The target was a DUF951 domain-containing protein from an unclassified member of the Caldilineaceae, and the sequence used may represent only one domain of it. Its binding site was a surface of strands and adjoining loops, where hydrophobic side chains lay among charged ones. The binder was a nanobody, numbered sequentially along its chain. All structures and binding effects described here were computed, and none was measured experimentally.

Target sequence: MKIHDRILVGDVVQMRKPHACGGDVWTVYRVGADIGMDCRTCGRRTMLTRRRFTHRMRRMLERGPEPPAEGQGV

Starting nanobody: QVQLQESGGGLVQAGGSLRLSCAVSGITFIIRSFYWYRQAPGKQRELVAIINRVGIPYYADSAKGRFTISRDNTKNTVYLQMDNLKPEDTAVYYCNALIGFTDYWGQGTQVTVSS

Computed backbone of the complex, before any changes:
Amino acid sequence: MKIHDRILVGDVVQMRKPHACGGDVWTVYRVGADIGMDCRTCGRRTMLTRRRFTHRMRRMLERGPEPPAEGQGV
Amino acid sequence: QVQLQESGGGLVQAGGSLRLSCAVSGITFIIRSFYWYRQAPGKQRELVAIINRVGIPYYADSAKGRFTISRDNTKNTVYLQMDNLKPEDTAVYYCNALIGFTDYWGQGTQVTVSS
Repeated sequence: MKIHDRILVGDVVQMRKPHACGGDVWTVYRVGADIGMDCRTCGRRTMLTRRRFTHRMRRMLERGPEPPAEGQGV
Repeated sequence: QVQLQESGGGLVQAGGSLRLSCAVSGITFIIRSFYWYRQAPGKQRELVAIINRVGIPYYADSAKGRFTISRDNTKNTVYLQMDNLKPEDTAVYYCNALIGFTDYWGQGTQVTVSS
């Protein structure tokens, strides 16, 4: 993933490294200065900087809804 | 009154197959992604498969090559076809949807694979 690529709330991503529960799939719940993610395996929430998020992302599994088409976070 | 109802579990011999179903109501099915999880006794719940709203799947390593997730938008139903079952697949299987920031779960269906 490139650093300038868009990150949307609702994105589902596979990360290059699993976290402690063994899960590597996350849902983005917040996009701001940092990226908030929920583990789809254990439900743990964590925050990454945008730089770390783009570096760790292996691939996009699902793109969240575009803000003008569907309301995000509502 | 979002409802997810799993069915199709049961007892099967190793090497056999099962097809799980998840009937969904109370939400707009065609715009949602759906998840299959499983939990064996004494273990953490693990993600098995995801299917997004356009039908593109993801599989955990434990499911690749043996399990197939699918959806039928006309029946508001998600499926998990499980082939070449092994005793380590024994677990309660759960259907899940994430709507906003709330997870909705079915009650689960027991899959037991005997040797």

In the starting model, nanobody residues Y35, Y37, N96, L98 and D103 gathered around target R40. Nanobody L47 and Y58 rested on target V25, S33 reached target E62, and F101 lay against target V9 and Y29. This design served as the running best until a variant surpassed it.

The first variant, Y35->Q, replaced a CDR1 tyrosine that packed against target R40. The result was a predicted loss, and the complex could not be modelled with confidence. An aromatic ring offers arginine a broad, flat face, which a flexible glutamine probably could not supply.

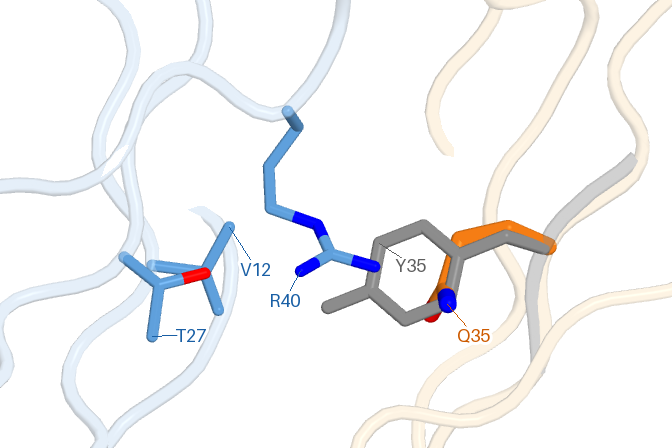
Y35->Q overlaid on the earlier pose near target V12, T27 and R40, with the old side chain gray, the new one orange and target residues blue. Only one of the repeated predictions is pictured each time, with dashes for its possible hydrogen bonds; only those that persist from model to model count as bonds in the text.

V54->L enlarged a CDR2 residue that had no stable contact with the target. Predicted binding was essentially unchanged. The leucine found no partner either, so its extra carbon apparently had nothing to act on.

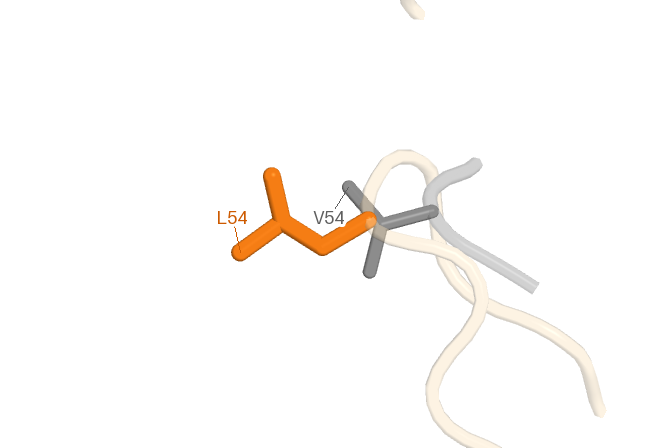
V54->L, with no target residue near enough to draw.

In CDR2, Y58 hydrogen-bonded to target D24 and lay against V25 and L61. Its replacement in Y58->W brought a predicted loss and left the binding mode uncertain. Tryptophan is aromatic but bulkier and lacks the hydroxyl, so it may have suited neither the hydrophobic patch nor the neighbouring aspartate.

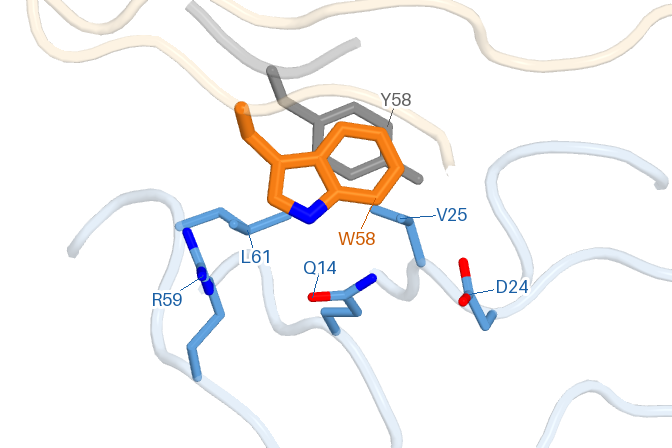
Y58->W beside target Q14, D24, V25, R59 and L61.

S33->K put a positive charge in place of the CDR1 serine that hydrogen-bonded to target E62. This too was a predicted loss, with no reliable placement of the nanobody. Although lysine complements glutamate in charge, it was perhaps too long for a gap that serine already spanned.

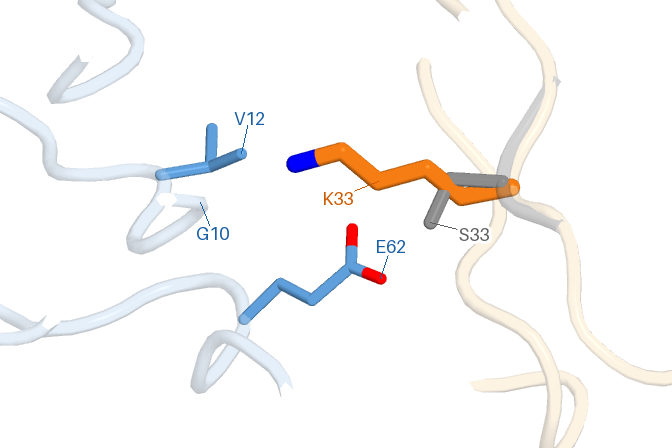
S33->K overlaid on the earlier pose near target G10, V12 and E62.

S33->D/Y58->F/L98->R altered the serine at target E62, the tyrosine at D24 and a CDR3 leucine touching T27 and R40. A predicted loss followed, again without a trustworthy complex. The variant set like charges near both E62 and R40 and removed the hydroxyl facing D24, any of which could have contributed.

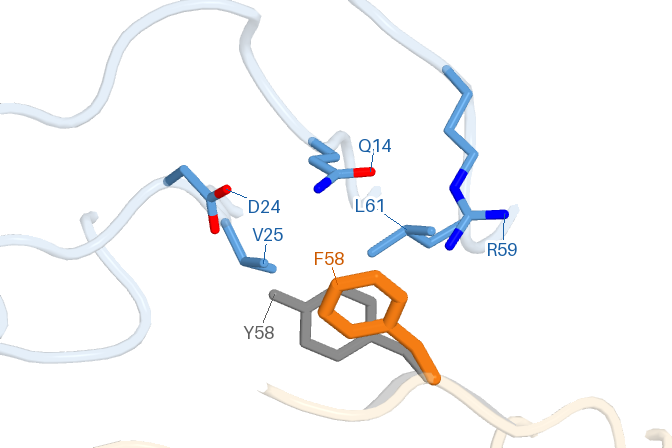
Y58->F overlaid on the earlier pose near target Q14, D24, V25, R59 and L61.

F101->Y added a hydroxyl to the CDR3 ring that rested on target V9 and Y29. There was neither a predicted gain nor a loss. The tyrosine kept both contacts, touched V28 and hydrogen-bonded to the backbone of G10 and V28. These bonds may only have repaid the cost of taking the polar groups out of water.

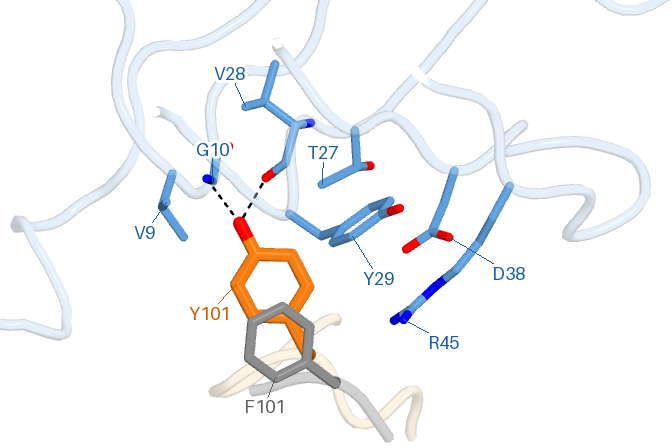
F101->Y among target V9, G10, V28 and Y29.

I56->N made a CDR2 position polar where the isoleucine had no persistent target contact. It produced a predicted gain and became the running best. The asparagine also lacked a steady partner, so the contacts did not explain the gain, although it may have favored a useful loop shape.

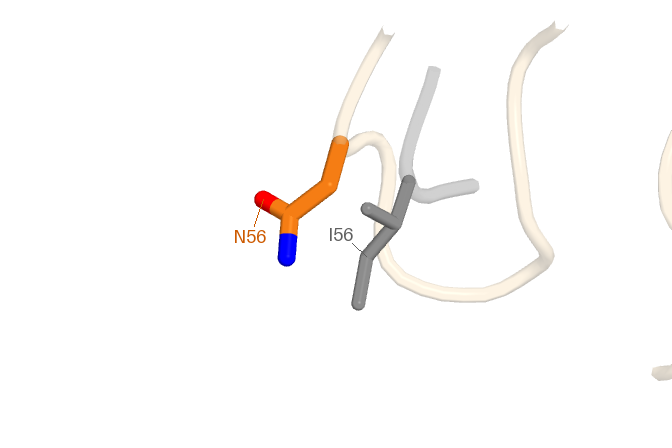
I56->N, with no target residue within drawing range.

F29->G removed a CDR1 phenylalanine that likewise made no lasting contact. The predicted gain was large, and the replacement was carried forward with N56. The glycine itself stayed clear of the target, but nanobody R32 now hydrogen-bonded to the backbone of target G10 and R63 and packed against E62. Meanwhile L98 left target R40, and F101 left target Y29. Losing the ring, or gaining glycine's backbone freedom, plausibly let CDR1 settle with R32 against the target.

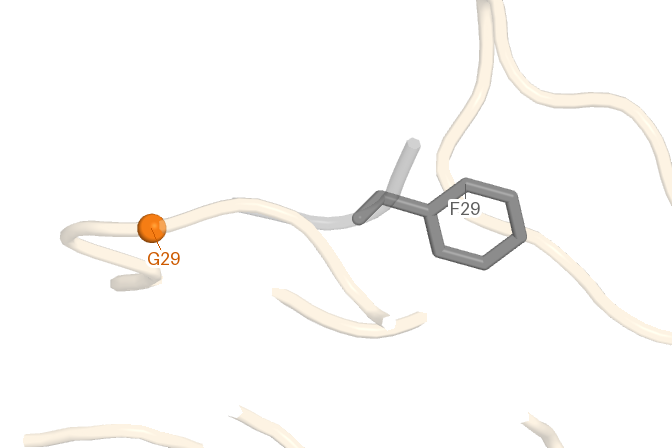
F29->G with the earlier binder overlaid on the new pose and no target residue close enough to draw.

In the new running best, F101 touched target V9, G10 and P65. F101->L left predicted binding about level. Leucine retained V9 and P65, suggesting that this patch needed hydrophobic cover but not specifically a ring.

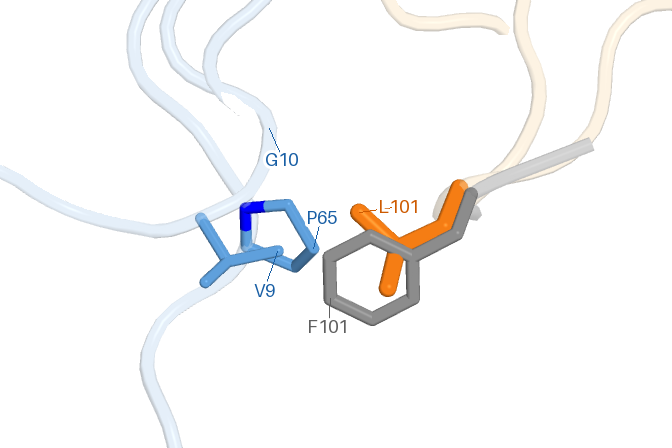
F101->L beside target V9, G10 and P65.

N52->A/R53->G/F101->L joined that replacement to two in CDR2. There, N52 hydrogen-bonded to the backbone of target L61 and packed on E62, while the backbone of R53 bonded to E62. The combination gave a predicted loss. A52 kept only the packing, G53 scarcely reached E62, and L101 held V9 and P65. New backbone hydrogen bonds from nanobody N56 and P57 to target R59 evidently did not compensate.

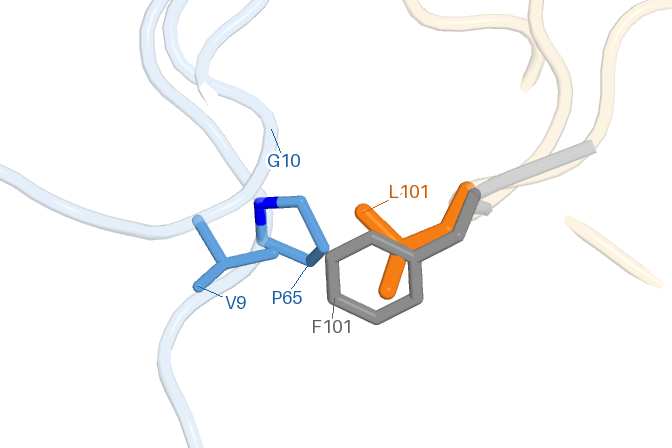
F101->L in the triple variant, with target V9, G10 and P65.

N52->A was then tested alone, removing the amide next to target L61 and E62. It made no appreciable predicted difference. Alanine lost the bond to L61 but still touched E62, the N56 and P57 bonds to R59 reappeared, and Y58 gained packing on D24. The smaller residue seemed to trade one set of interactions for another of similar worth.

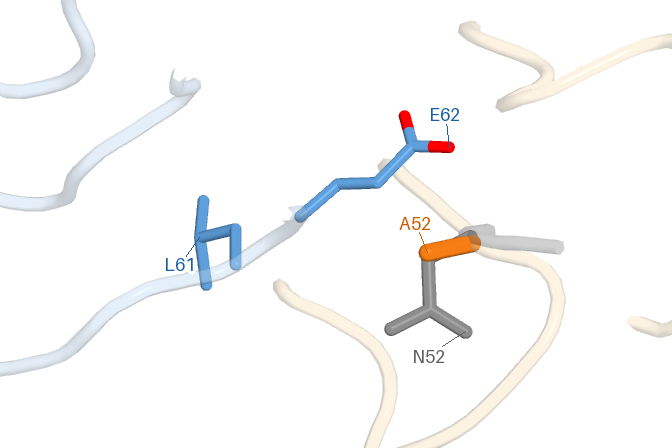
N52->A beside target L61 and E62.

R32->K/I50->F/Y58->F changed three contact residues. R32 formed a salt bridge with target E62 and bonded to the G10 and R63 backbone, I50 in CDR2 rested on V25, and Y58 touched Q14, V25 and L61 while bonding to D24. The predicted loss was large, and no dependable pose emerged. Lysine's more limited hydrogen bonding, crowding at V25 and the missing hydroxyl were all possible causes that this variant could not separate.

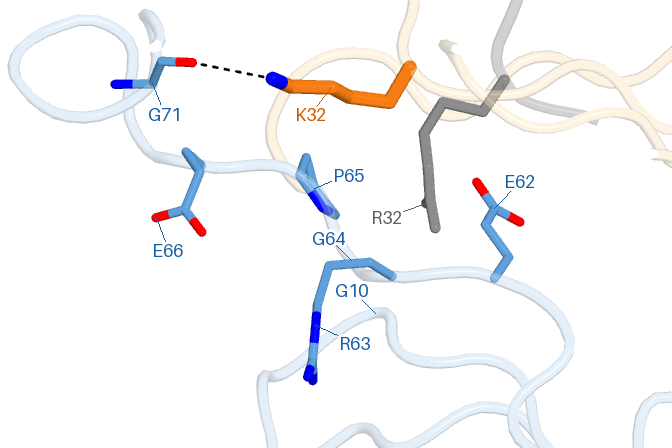
R32->K near target G10, E62, R63, G64 and P65.

R53->G on its own stripped the side chain from a residue that bound target E62 through its backbone. The model returned a predicted loss. Because the backbone bond survived, the contacts gave no explanation. Glycine may have loosened CDR2, or the arginine's charge may have helped near E62, and either effect could also have weakened the earlier variant containing G53.

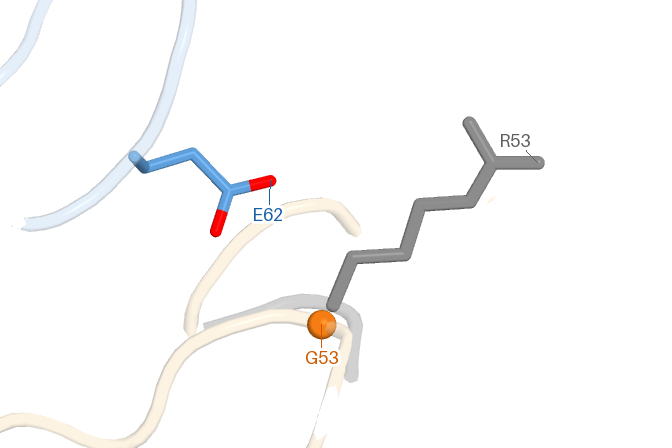
R53->G beside target E62.

V54->L was revisited in the current running best, where the valine still had no regular partner. Once more the prediction hardly moved. Leucine remained out of steady contact, consistent with a position outside the interface.

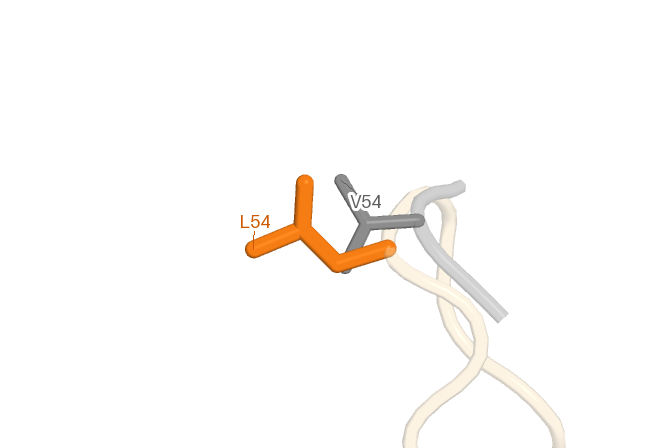
V54->L in the later background, with no target residue near enough to show.

Y35->T/Y58->G/D103->S removed the ring on target R40, the ring on the V25 patch and the CDR3 salt bridge to R40. A large predicted loss resulted, with no credible binding mode. The small side chains presumably left two regions of the interface unsupported, though the share of each replacement was unknown.

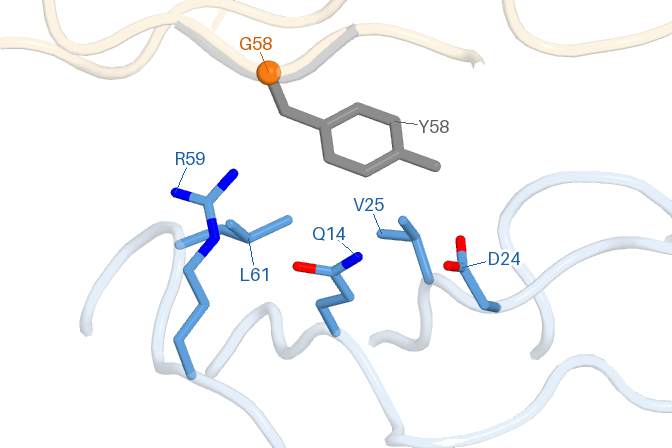
Y58->G overlaid on the earlier pose near target Q14, D24, V25, R59 and L61.

D103->N exchanged the aspartate paired with target R40 for a neutral residue of nearly the same shape. That alone caused a large predicted loss and left the pose unresolved. With size barely altered, the negative charge was most likely what R40 required.

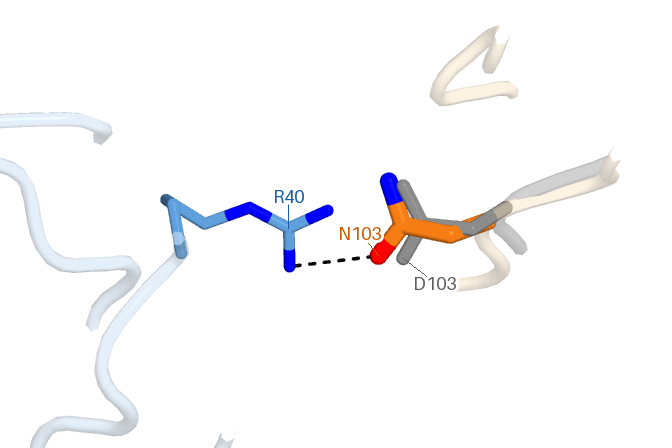
D103->N beside target R40.

N52->Y/L98->Y/F101->L acted on the asparagine at target L61 and E62, the leucine that now only grazed V12, and the phenylalanine at V9, G10 and P65. It incurred a large predicted loss. Y52 packed on L61 and E62, Y98 reached T27, and L101 kept V9 and P65, but I50 lost V25 and Y58 lost Q14 and L61. Since F101->L had been neutral alone, one or both new tyrosines probably displaced CDR2 from its hydrophobic patch.

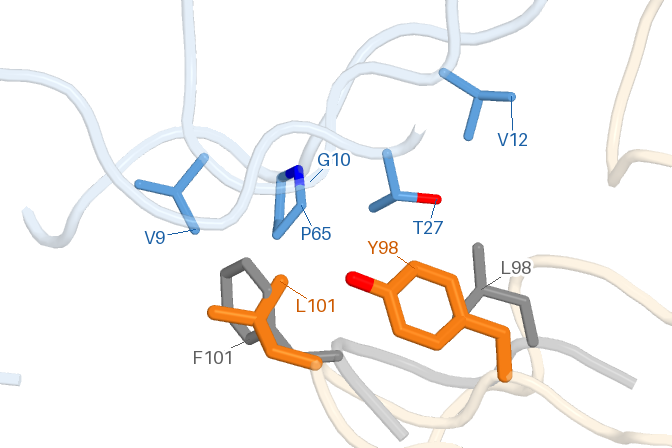
L98->Y and F101->L with target V9, G10, V12, T27 and P65.

N52->A/L98->V/F101->L placed smaller side chains at the same three positions, which faced target L61 and E62, V12, and the V9 patch respectively. This set yielded a predicted gain and became the running best. A52 touched E62, V98 brushed R40, L101 covered V9 and P65, and the backbone bonds from N56 and P57 to R59 returned. Reduced bulk may have allowed a closer fit. N52->A and F101->L had each been neutral, but L98->V was never tested alone, so the gain could be assigned only to the combination.

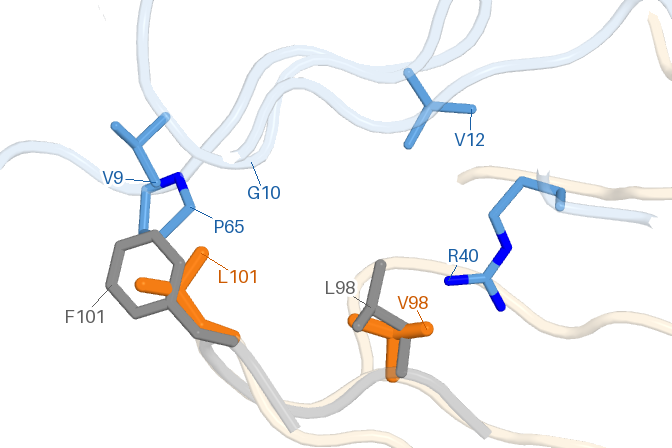
L98->V and F101->L with target V9, G10, V12, R40 and P65.

Y58->N substituted a small amide for the tyrosine that covered target Q14, V25 and L61 and bonded to D24. The predicted loss was large. Asparagine reached only L61, and the neighbouring backbone bonds to R59 disappeared. Together with the tryptophan result, this suggested that tyrosine's particular size and reach both filled the patch and steadied the adjacent backbone.

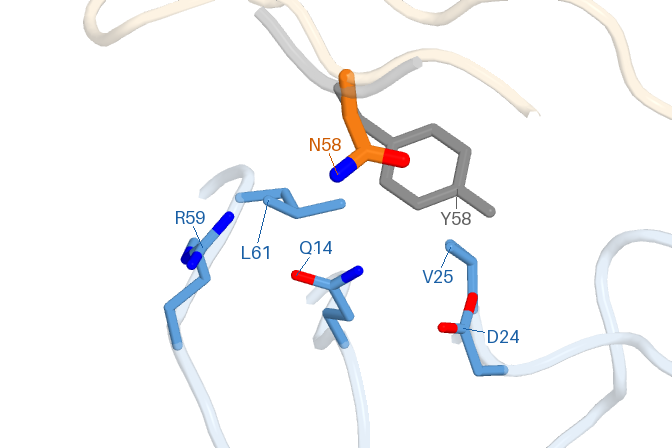
Y58->N beside target Q14, D24, V25, R59 and L61.

The best design overall carried F29->G/N52->A/I56->N/L98->V/F101->L. It showed a large predicted gain over the starting nanobody, and its interface was modelled with confidence.

Final nanobody: QVQLQESGGGLVQAGGSLRLSCAVSGITGIIRSFYWYRQAPGKQRELVAIIARVGNPYYADSAKGRFTISRDNTKNTVYLQMDNLKPEDTAVYYCNAVIGLTDYWGQGTQVTVSS

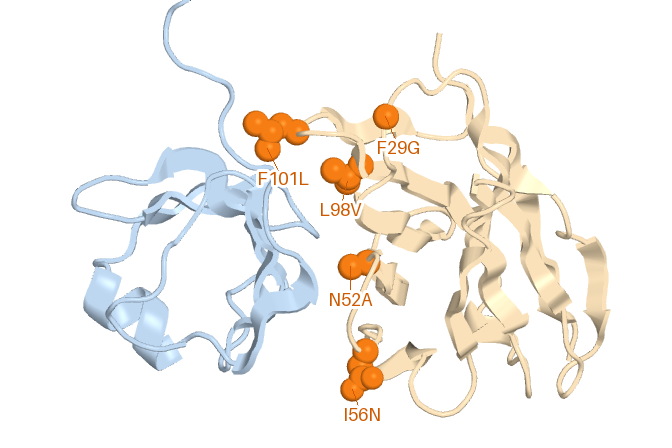
The final complex, with the target pale blue, the nanobody pale orange and the side chains that differ from the start as orange spheres.

Taken together, the predictions favored a binder that engaged three main regions. Target R40 called for a negative charge at nanobody position 103 and a tyrosine at 35, accompanied by hydrogen bonds from Y37 and N96. The patch around target V25 and L61 was best served by Y58, whose hydroxyl could reach D24, with L47 and I50 alongside and the backbone of N56 and P57 bonded to target R59. Around target E62, the favored arrangement was a short serine at 33 and an arginine at 32 that also bound the target backbone.

Away from these anchors, the models preferred glycine at nanobody position 29 and asparagine at 56, and they accepted leucine at 101 over target V9 and P65. Small residues at 52 and 98 were favored in combination with that leucine. They argued against neutralizing D103, resizing Y58, putting glutamine at 35, lysine at 33 or glycine at 53, and introducing tyrosines at 52 and 98 together.